The target is a DUF1508 domain-containing protein from Alphaproteobacteria.

Target sequence: MDKLYYERRDYSVVVKNRAPPPKAWRWEIYRAGNANPIKQSPIYFDTTAAARRAGKDALKMLLNKLFA

Starting antibody Fv, numbered sequentially along each chain: VH: QVQLVQSGAEVKKPGSSVKVSCKASGGSINNFGIGWVRQAPGQGLEWVGSVVLYLGLTNYARKFQGRVTITADKSSNIAYMELTSLRFEDTAVYYCARIVLKLIVAEVPDWEFFMDVWGQGTTVTVSS VL: QSALTQPPSASGSPGQSVTISCTGTYNNIGDDYDVSWYQQHAGKVPKLMIFEDSERPSGVPDRFSGSKSGNTASLTVSGLQAEDEADYYCSSNDRSLGAHVFGGGTKLTVL

Predicted structure:
């Protein structure tokens, strides 16, 4: 039934260095098996920890929209 | 459902190498990560390392850096863990497991995941 | 000498509740990394019981619950049953070690 669609476990956050300091980091959301992100943060973050926390929140929101 | 089946038990001499295979079925290893965990006799679980093929990323515990290589072959659906320069303390059961990736920080060894499907384990005995 | 400290043993009587602690540092649990819990019966492979601090996989009964506060995660097993007798391991990421880490394990005995 779900073989044509992704599942919750198929989505992940990747935090990448995409800009010079001080706001160097952004979160991106990937579907499993794909090398390009499906969503990215509208802003950049000073630290990997800030990007991680924001990205995890964004992933929760996306999964709730897709699978709720 | 994804299942992971590992290669058979190995008996090795100190200084040699071992390569353990982990064949996935019910899903492509390009769609999830594969992690490796070992357990010495009577001991707890110890992280070895992982690969996430679709991101081209690997992670190795510092203890194994330089001695371990973890790879995956999408076409055969098999992941491998190779450990070189074997010592007596490398005697353990080696498990592969499906990683459900939650988060990676790509430029640093900062990975969040959990392991929801486990292989049956491969006993590696290092003996003279 | 695990990065995550668990008591080596815990016990309870059938029907009681037991809580197993997992204490880390600001480099792992204390930096808000997710905690998972694994059950391992003697001679068997590990099984995921809790992920993302408190979530249960399908098929894991709701008498298993997880929580996290500060540097400490807890697994609570309520309504103890004989089959709950096993080793339990917590796990998390550790940024200082650059690796995933496990606790030393807790042997749960059902009296």
């Amino acid at each position: 039934m779900d073989k044509l669609y992704y599942e919750r476990r198929d989505y992940s956050v990747v935090v990448k260095n995409r800009a010079p300091p001080p706001k160097a980091w952004r979160w991106e959301i990937y579907r499993a098996g794909n090398a390009n992100p499906i969503k990215q943060s509208p802003i950049y973050f000073d630290t990997t920890a800030a990007a991680r926390r924001a990205g995890k929140d964004a992933l929760k929101m996306l999964l709730n929209k897709l699978f709720a | 459902q994804v299942q992971l089946v590992q290669s058979g038990a190995e008996v090795k001499k100190p200084g040699s190498s071992v390569k353990v295979s982990c064949k996935a079925s019910g899903g492509s290893i390009n769609n999830f990560g594969i992690g490796w965990v070992r357990q010495a006799p009577g001991q707890g679980l110890e992280w070895v390392g992982s690969v996430v093929l679709y991101l081209g990323l690997t992670n190795y515990a510092r203890k194994f850096q330089g001695r371990v290589t973890i790879t995956a072959d999408k076409s055969s659906n098999i992941a491998y863990m190779e450990l070189t320069s074997l010592r007596f303390e490398d005697t353990a059961v080696y498990y592969c497991a499906r990683i459900v990736l939650k988060l990676i920080v790509a430029e640093v060894p900062d990975w969040e995941f959990f392991m929801d499907v486990w292989g049956q384990g491969t006993t590696v005995t290092v003996s003279s | 000498q695990s990065a995550l400290t668990q008591p080596p043993s815990a016990s309870g009587s059938p029907g009681q509740s037991v809580t197993i602690s997992c204490t880390g540092t600001y480099n792992n649990i204390g930096d808000d990394y997710d905690v998972s819990w694994y059950q391992q019966h003697a001679g068997k492979v590990p099984k995921l019981m809790i992920f993302e601090d408190s979530e249960r996989p399908s098929g894991v009964p709701d008498r298993f619950s997880g929580s996290k506060s500060g540097n400490t995660a807890s697994l609570t097993v309520s309504g103890l049953q004989a089959e709950d007798e096993a080793d339990y391991y917590c796990s998390s990421n550790d940024r200082s070690l650059g690796a995933h880490v496990f606790g030393g394990g807790t042997k749960l005995t059902v009296l």

Every structure and binding outcome here is a model's prediction, not a laboratory measurement.

We begin with heavy-chain leucine 103 to isoleucine and glutamate 107 to glycine, plus light-chain aspartate 31 to serine and arginine 95 to tryptophan. On the target, the leucine touches Val13, Arg52 and Lys56, the glutamate hydrogen-bonds to Asn17, the aspartate salt-bridges Arg52 and Arg53, and the arginine sits near Arg52. The combination is predicted to be harmful, so the start remains our baseline. Isoleucine keeps the leucine's partners, but the other three lose most or all contact, and the missing polar bonds may be the cost.

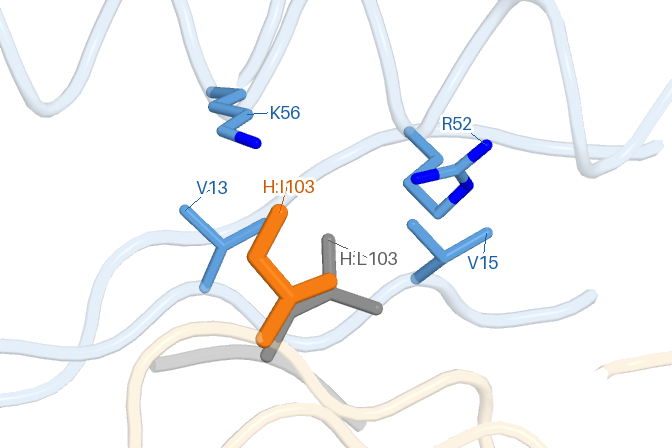
Heavy-chain leucine 103 (gray) to isoleucine (orange), with target Val13, Val15, Arg52 and Lys56 in blue. These views use one predicted model apiece and draw its polar contacts as dashes; the text goes by what most predictions agree on, which may be fewer bonds.

Round two takes heavy-chain valine 105 to serine and light-chain aspartate 31 to tryptophan. The valine rests against target Val15 and Thr48, and the aspartate holds those two arginines. We expect a weaker binder. Both replacements make only glancing contact, suggesting that lost packing, lost charge pairing or both matter.

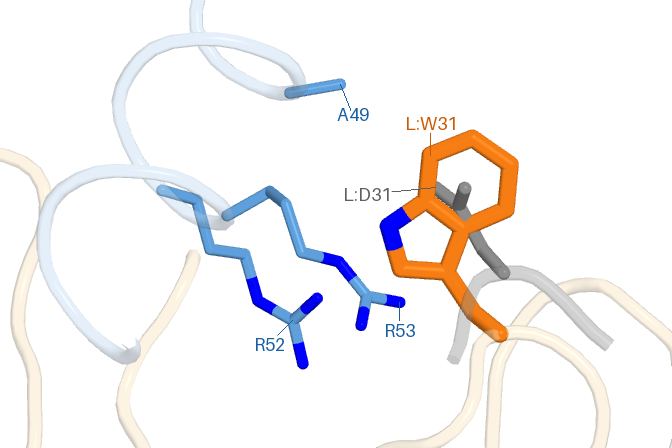
Light-chain aspartate 31 to tryptophan, with target Ala49, Arg52 and Arg53.

Next come heavy-chain leucine 103 to alanine and light-chain aspartate 34 to histidine. Both originals touch target Lys56, the aspartate through a salt bridge. The pair is predicted to be harmless, and the baseline stays. Both replacements lean on Lys56, and new contacts with target Tyr5 may offset the lost packing and bridge.

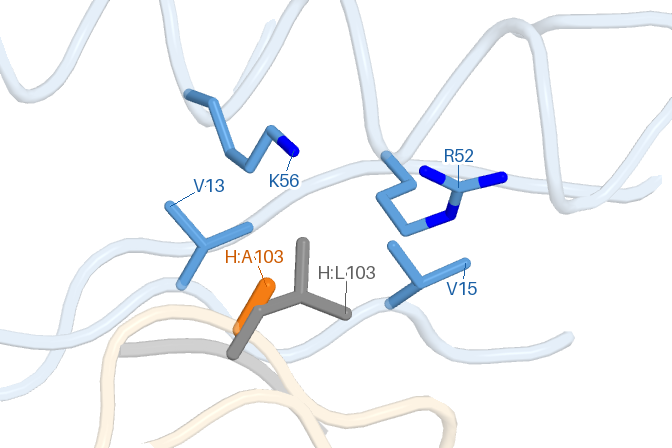
Heavy-chain leucine 103 to alanine, with target Val13, Val15, Arg52 and Lys56.

Round four changes heavy-chain asparagine 31 to lysine and lysine 102 to leucine. The asparagine grazes target Ala32 and Gly33, while the old lysine touches target Leu59 and pairs backbones with Val13. This design is more likely to bind, by the model, and becomes the baseline. The leucine keeps the backbone bond and meets target Lys56, and light-chain Glu52 now bridges target Arg9. Removing a positive charge beside this basic surface plausibly helps, though neither mutation is tested alone.

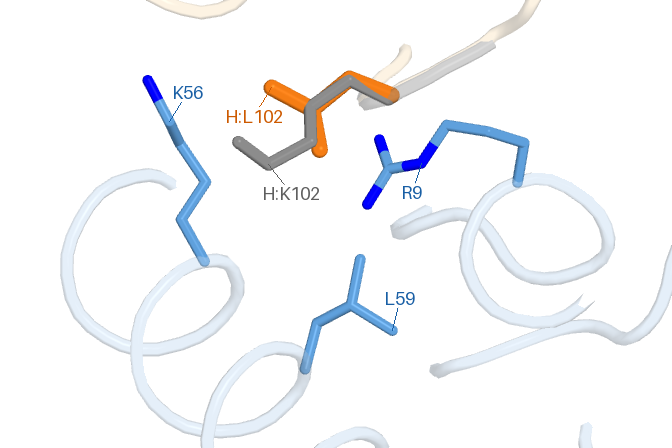
Heavy-chain lysine 102 to leucine, with target Arg9, Lys56 and Leu59.

Now consider heavy-chain isoleucine 104 to valine and light-chain phenylalanine 51 to tyrosine. The isoleucine makes backbone hydrogen bonds with target Val13 and Val15, and the phenylalanine touches target Tyr5. Predicted binding is about unchanged, so neither is kept. The pose shifts, and valine's added contact with target Val14 perhaps balances the loss at Tyr5.

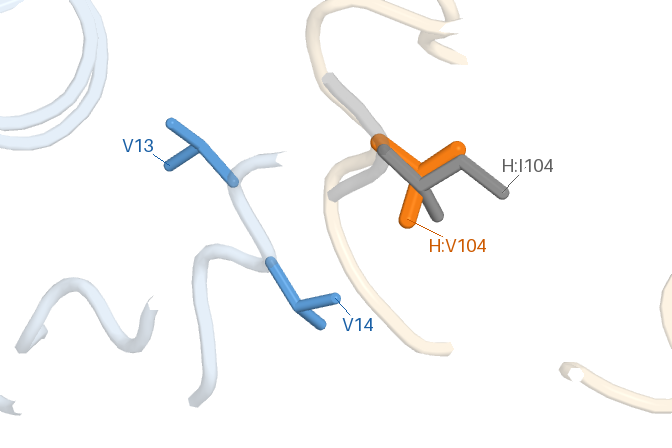
Heavy-chain isoleucine 104 to valine, with target Val13 and Val14.

Round six brings heavy-chain aspartate 116 to alanine and light-chain aspartate 32 to histidine. The first aspartate brushes target Tyr5 and Tyr6; the second binds target Lys56 through its backbone. The mutations are predicted to be harmless but are not adopted. The backbone bond survives, and new packing on target Tyr6 and Arg53 apparently brings no net gain.

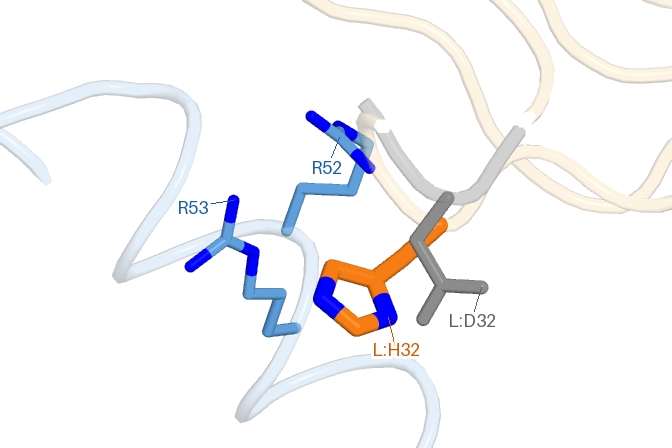
Light-chain aspartate 32 to histidine, with target Arg52 and Arg53.

Then we have heavy-chain tyrosine 54 to phenylalanine and glutamate 112 to tyrosine. The original ring lies against target Ala32 and Gly33, and the glutamate bridges target Lys56. This is expected to be a weaker binder. Phenylalanine preserves the packing, so suspicion falls on the lost bridge to Lys56 and another lost at target Arg9.

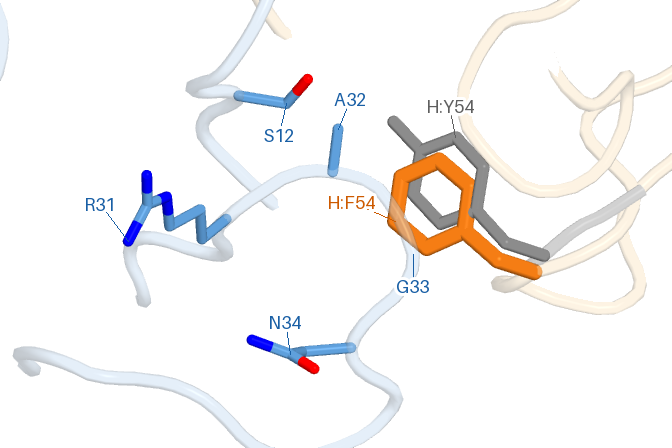
Heavy-chain tyrosine 54 to phenylalanine, with target Ala32, Gly33 and Asn34.

Round eight takes heavy-chain leucine 101 to phenylalanine and leucine 102 to isoleucine. These leucines touch target Ser12 and Lys56, respectively. By the model, binding becomes less likely. Both contacts vanish although the backbone bond holds, so shape seems to matter beyond simple greasiness.

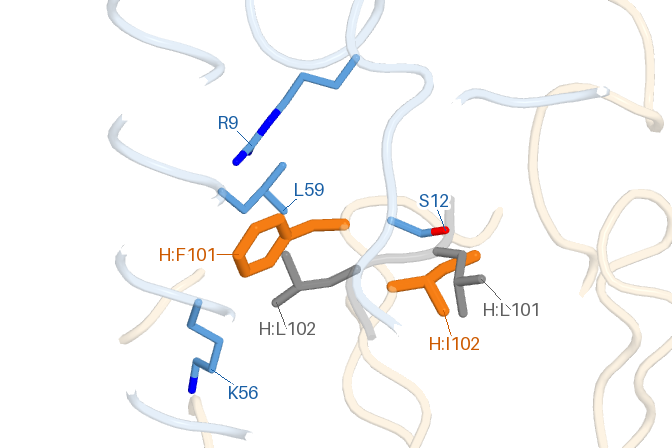
Heavy-chain leucine 101 to phenylalanine and leucine 102 to isoleucine, with target Ser12 and Lys56.

Next are heavy-chain aspartate 116 to glycine and light-chain proline 57 to leucine. The aspartate skims target Tyr5 and Tyr6, and the proline has no lasting partner. The prediction is neutral, and the baseline stands. Both replacements merely graze Tyr6, probably too lightly to matter.

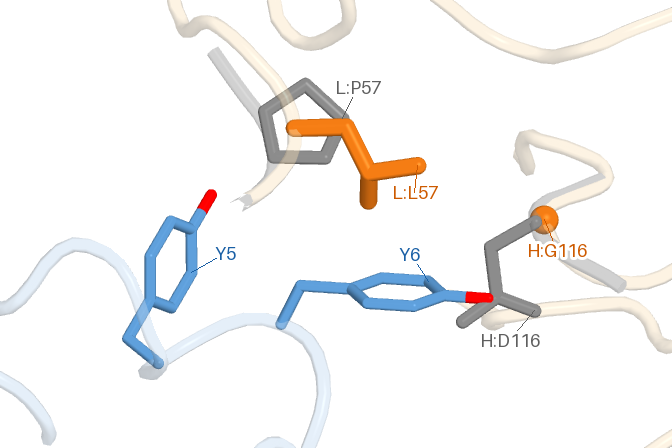
Heavy-chain aspartate 116 to glycine and light-chain proline 57 to leucine, with target Tyr5 and Tyr6.

Round ten pairs heavy-chain valine 105 to arginine with light-chain glutamate 52 to asparagine. The valine sits on target Val15 and Thr48, and the glutamate bridges target Arg9. This is predicted to be very harmful. The model cannot place the antibody reliably, so there are no contacts to read, but a long, charged side chain may not fit the valine's spot.

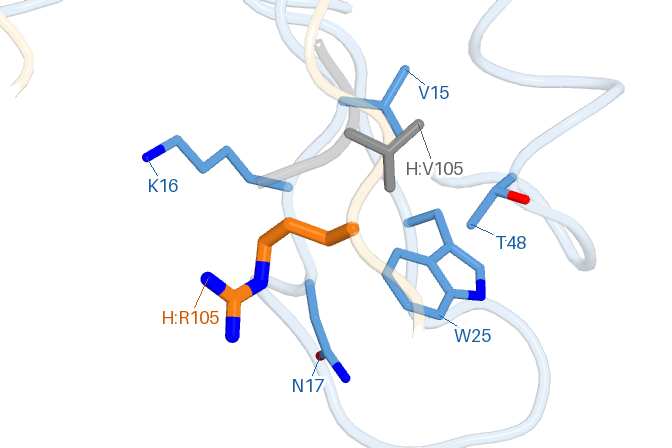
Heavy-chain valine 105 to arginine, with target Val15, Trp25 and Thr48.

Round eleven combines heavy-chain tyrosine 54 to phenylalanine, leucine 103 to phenylalanine and valine 105 to leucine with light-chain tyrosine 33 to alanine. Their target partners include Ala32, Val13, Val15 and Arg52, respectively. We expect a much weaker binder. The enlarged side chains reach further, the new leucine to target Trp25, but alanine loses Arg52 and light-chain Asp31 loses its bridge to target Arg53. Crowding and a looser light-chain grip may both contribute.

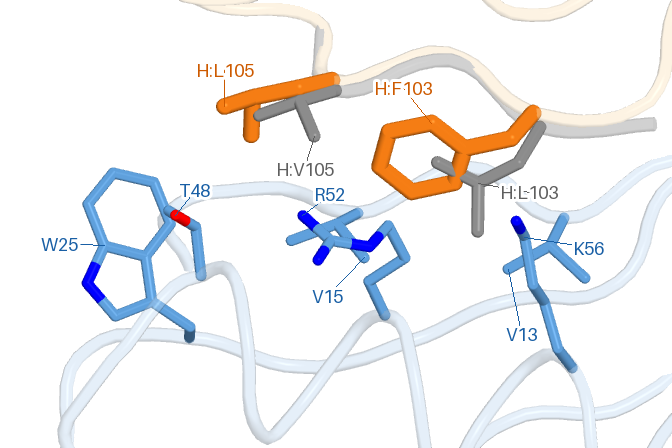
Heavy-chain leucine 103 to phenylalanine and valine 105 to leucine, with target Val13, Val15 and Trp25.

Now take heavy-chain alanine 106 to glutamate and aspartate 116 to glutamate, with light-chain aspartate 32 to serine and aspartate 34 to threonine. On the target, the alanine pairs backbones with Val15 and touches Lys16, the heavy-chain aspartate brushes Tyr5 and Tyr6, and both light-chain aspartates engage Lys56. The set is predicted to be helpful and becomes the baseline. Heavy-chain Glu106 adds a salt bridge to target Arg18, which may outweigh bridges lost at target Lys56 and Arg9, though the credit cannot be divided.

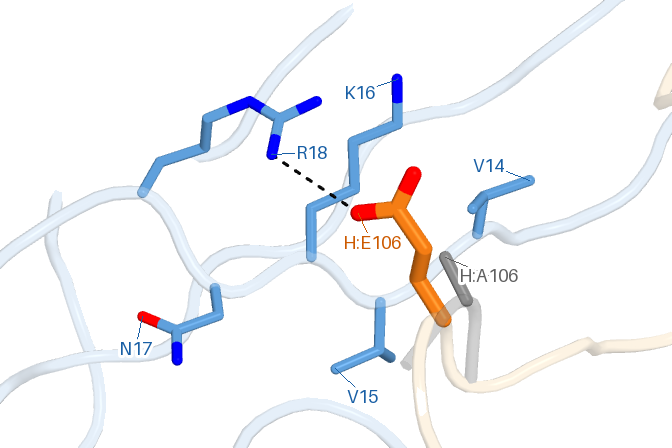
Heavy-chain alanine 106 to glutamate, with target Val15, Lys16 and Arg18.

Round thirteen changes heavy-chain leucine 101 to methionine, at target Ser12, and heavy-chain valine 105 to alanine, at target Val15 and Thr48. The model finds binding far less likely. Both replacements only skim the target, and alanine is probably too small to fill the valine's place.

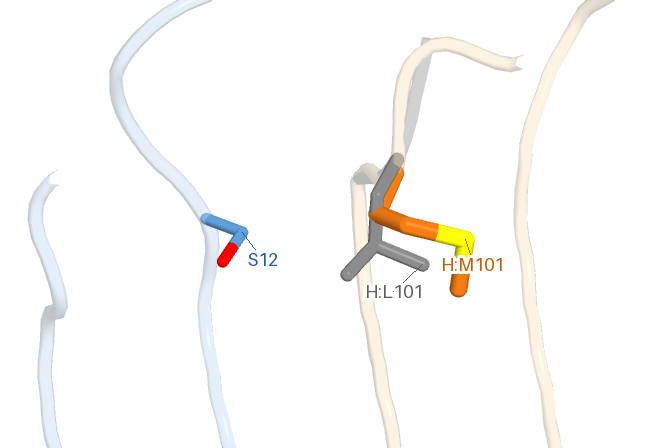
Heavy-chain leucine 101 to methionine, with target Ser12.

Next we see heavy-chain leucine 103 to arginine and isoleucine 104 to glycine. The leucine lies between the target's strand and helix, and the isoleucine bonds to that strand's backbone. The pair is predicted to be harmful. The backbone bonds persist, but arginine sits near target Arg8 and Lys56, and bridges to target Arg18 and Lys56 disappear. Charge repulsion and glycine's flexibility are both plausible causes.

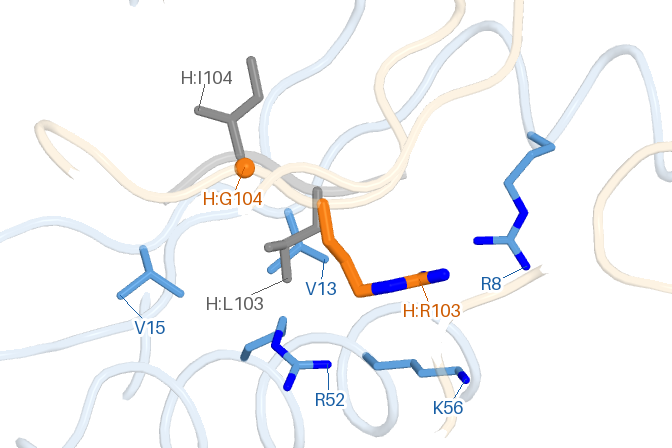
Heavy-chain leucine 103 to arginine and isoleucine 104 to glycine, with target Arg8, Val13 and Lys56.

Round fifteen takes heavy-chain leucine 103 to isoleucine and light-chain aspartate 31 to threonine. Both originals touch target Arg52, and the aspartate also bridges Arg53. A weaker binder is expected. Isoleucine retains most of the packing, while threonine forms neither salt bridge, again suggesting that the negative charge matters.

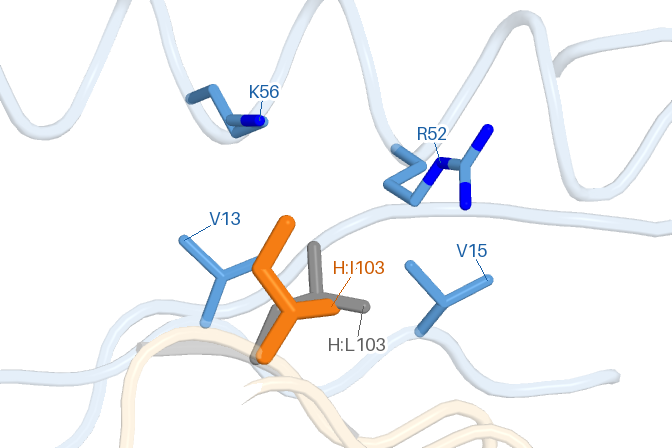
Heavy-chain leucine 103 to isoleucine, with target Val13, Val15, Arg52 and Lys56.

Then come heavy-chain isoleucine 104 to valine and phenylalanine 114 to tyrosine. The isoleucine pairs backbones with target Val13 and Val15; the phenylalanine has no stable target contact. This is expected to be a stronger binder and becomes the baseline. Valine again adds target Val14, while tyrosine makes no lasting contact. Since the same valine was part of a neutral round earlier, the contacts do not fully explain the gain.

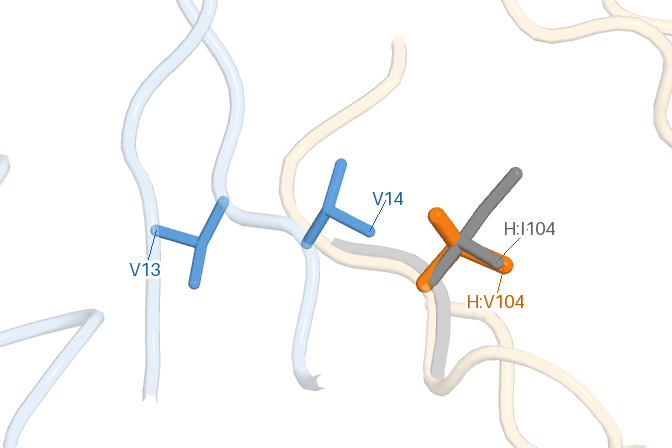
Heavy-chain isoleucine 104 to valine, with target Val13 and Val14.

Round seventeen brings heavy-chain leucine 103 to isoleucine and glutamate 106 to valine. The leucine touches target Val13, Arg52 and Lys56, and the glutamate bridges target Arg18. This design is less likely to bind, by the model. Isoleucine keeps those partners, but valine loses the bridge. That is a likely cause, although isoleucine, present only in losing rounds at this position, may share the blame.

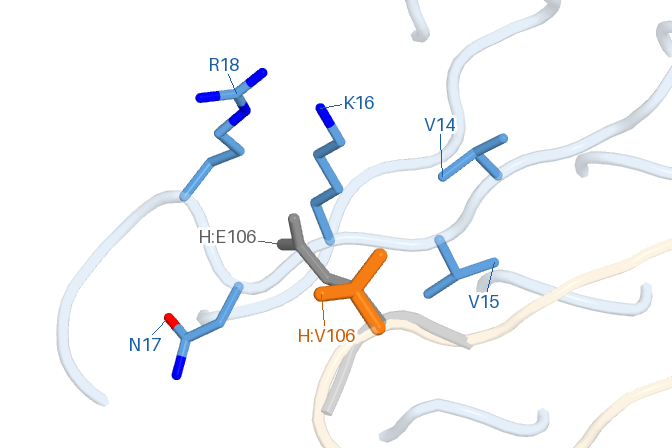
Heavy-chain glutamate 106 to valine, with target Val15, Lys16 and Arg18.

The best design is therefore round sixteen's, predicted to be a far stronger binder than the start. It carries heavy-chain Lys31, Leu102, Val104, Glu106, Tyr114 and Glu116, with light-chain Ser32 and Thr34.

Its sequence: VH: QVQLVQSGAEVKKPGSSVKVSCKASGGSINKFGIGWVRQAPGQGLEWVGSVVLYLGLTNYARKFQGRVTITADKSSNIAYMELTSLRFEDTAVYYCARIVLLLVVEEVPDWEFYMEVWGQGTTVTVSS VL: QSALTQPPSASGSPGQSVTISCTGTYNNIGDSYTVSWYQQHAGKVPKLMIFEDSERPSGVPDRFSGSKSGNTASLTVSGLQAEDEADYYCSSNDRSLGAHVFGGGTKLTVL

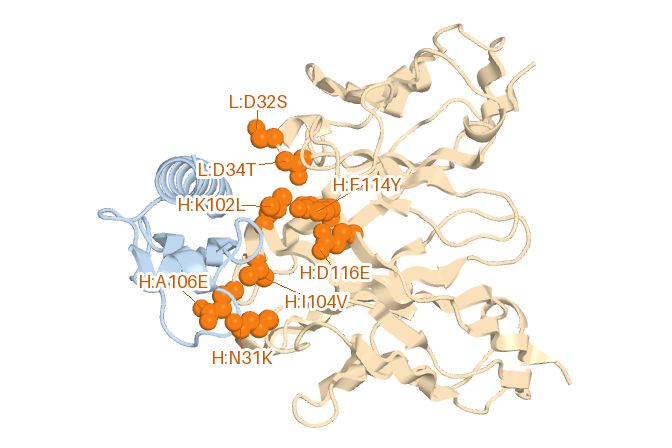
The final complex, with the target pale blue, the binder pale orange and mutated side chains as orange spheres.

So what does this target want? The predictions favor a third heavy-chain loop whose residues 102, 104 and 106 pair backbones with target Val13 and Val15. They prefer aliphatic side chains along it: leucine at heavy-chain 101 to 103 and valine at 104 and 105. Around that core, they favor acids facing the target's basic residues, with light-chain Asp31 at Arg52 and Arg53, heavy-chain Glu112 at Lys56, and heavy-chain Glu106 at Arg18. Heavy-chain 116 and light-chain 32 and 34 appear more forgiving.

Although every mutation came with others, the predictions argue against removing those three acids, putting positive charge at heavy-chain 102, 103 or 105, or making heavy-chain Val105 smaller, larger or polar.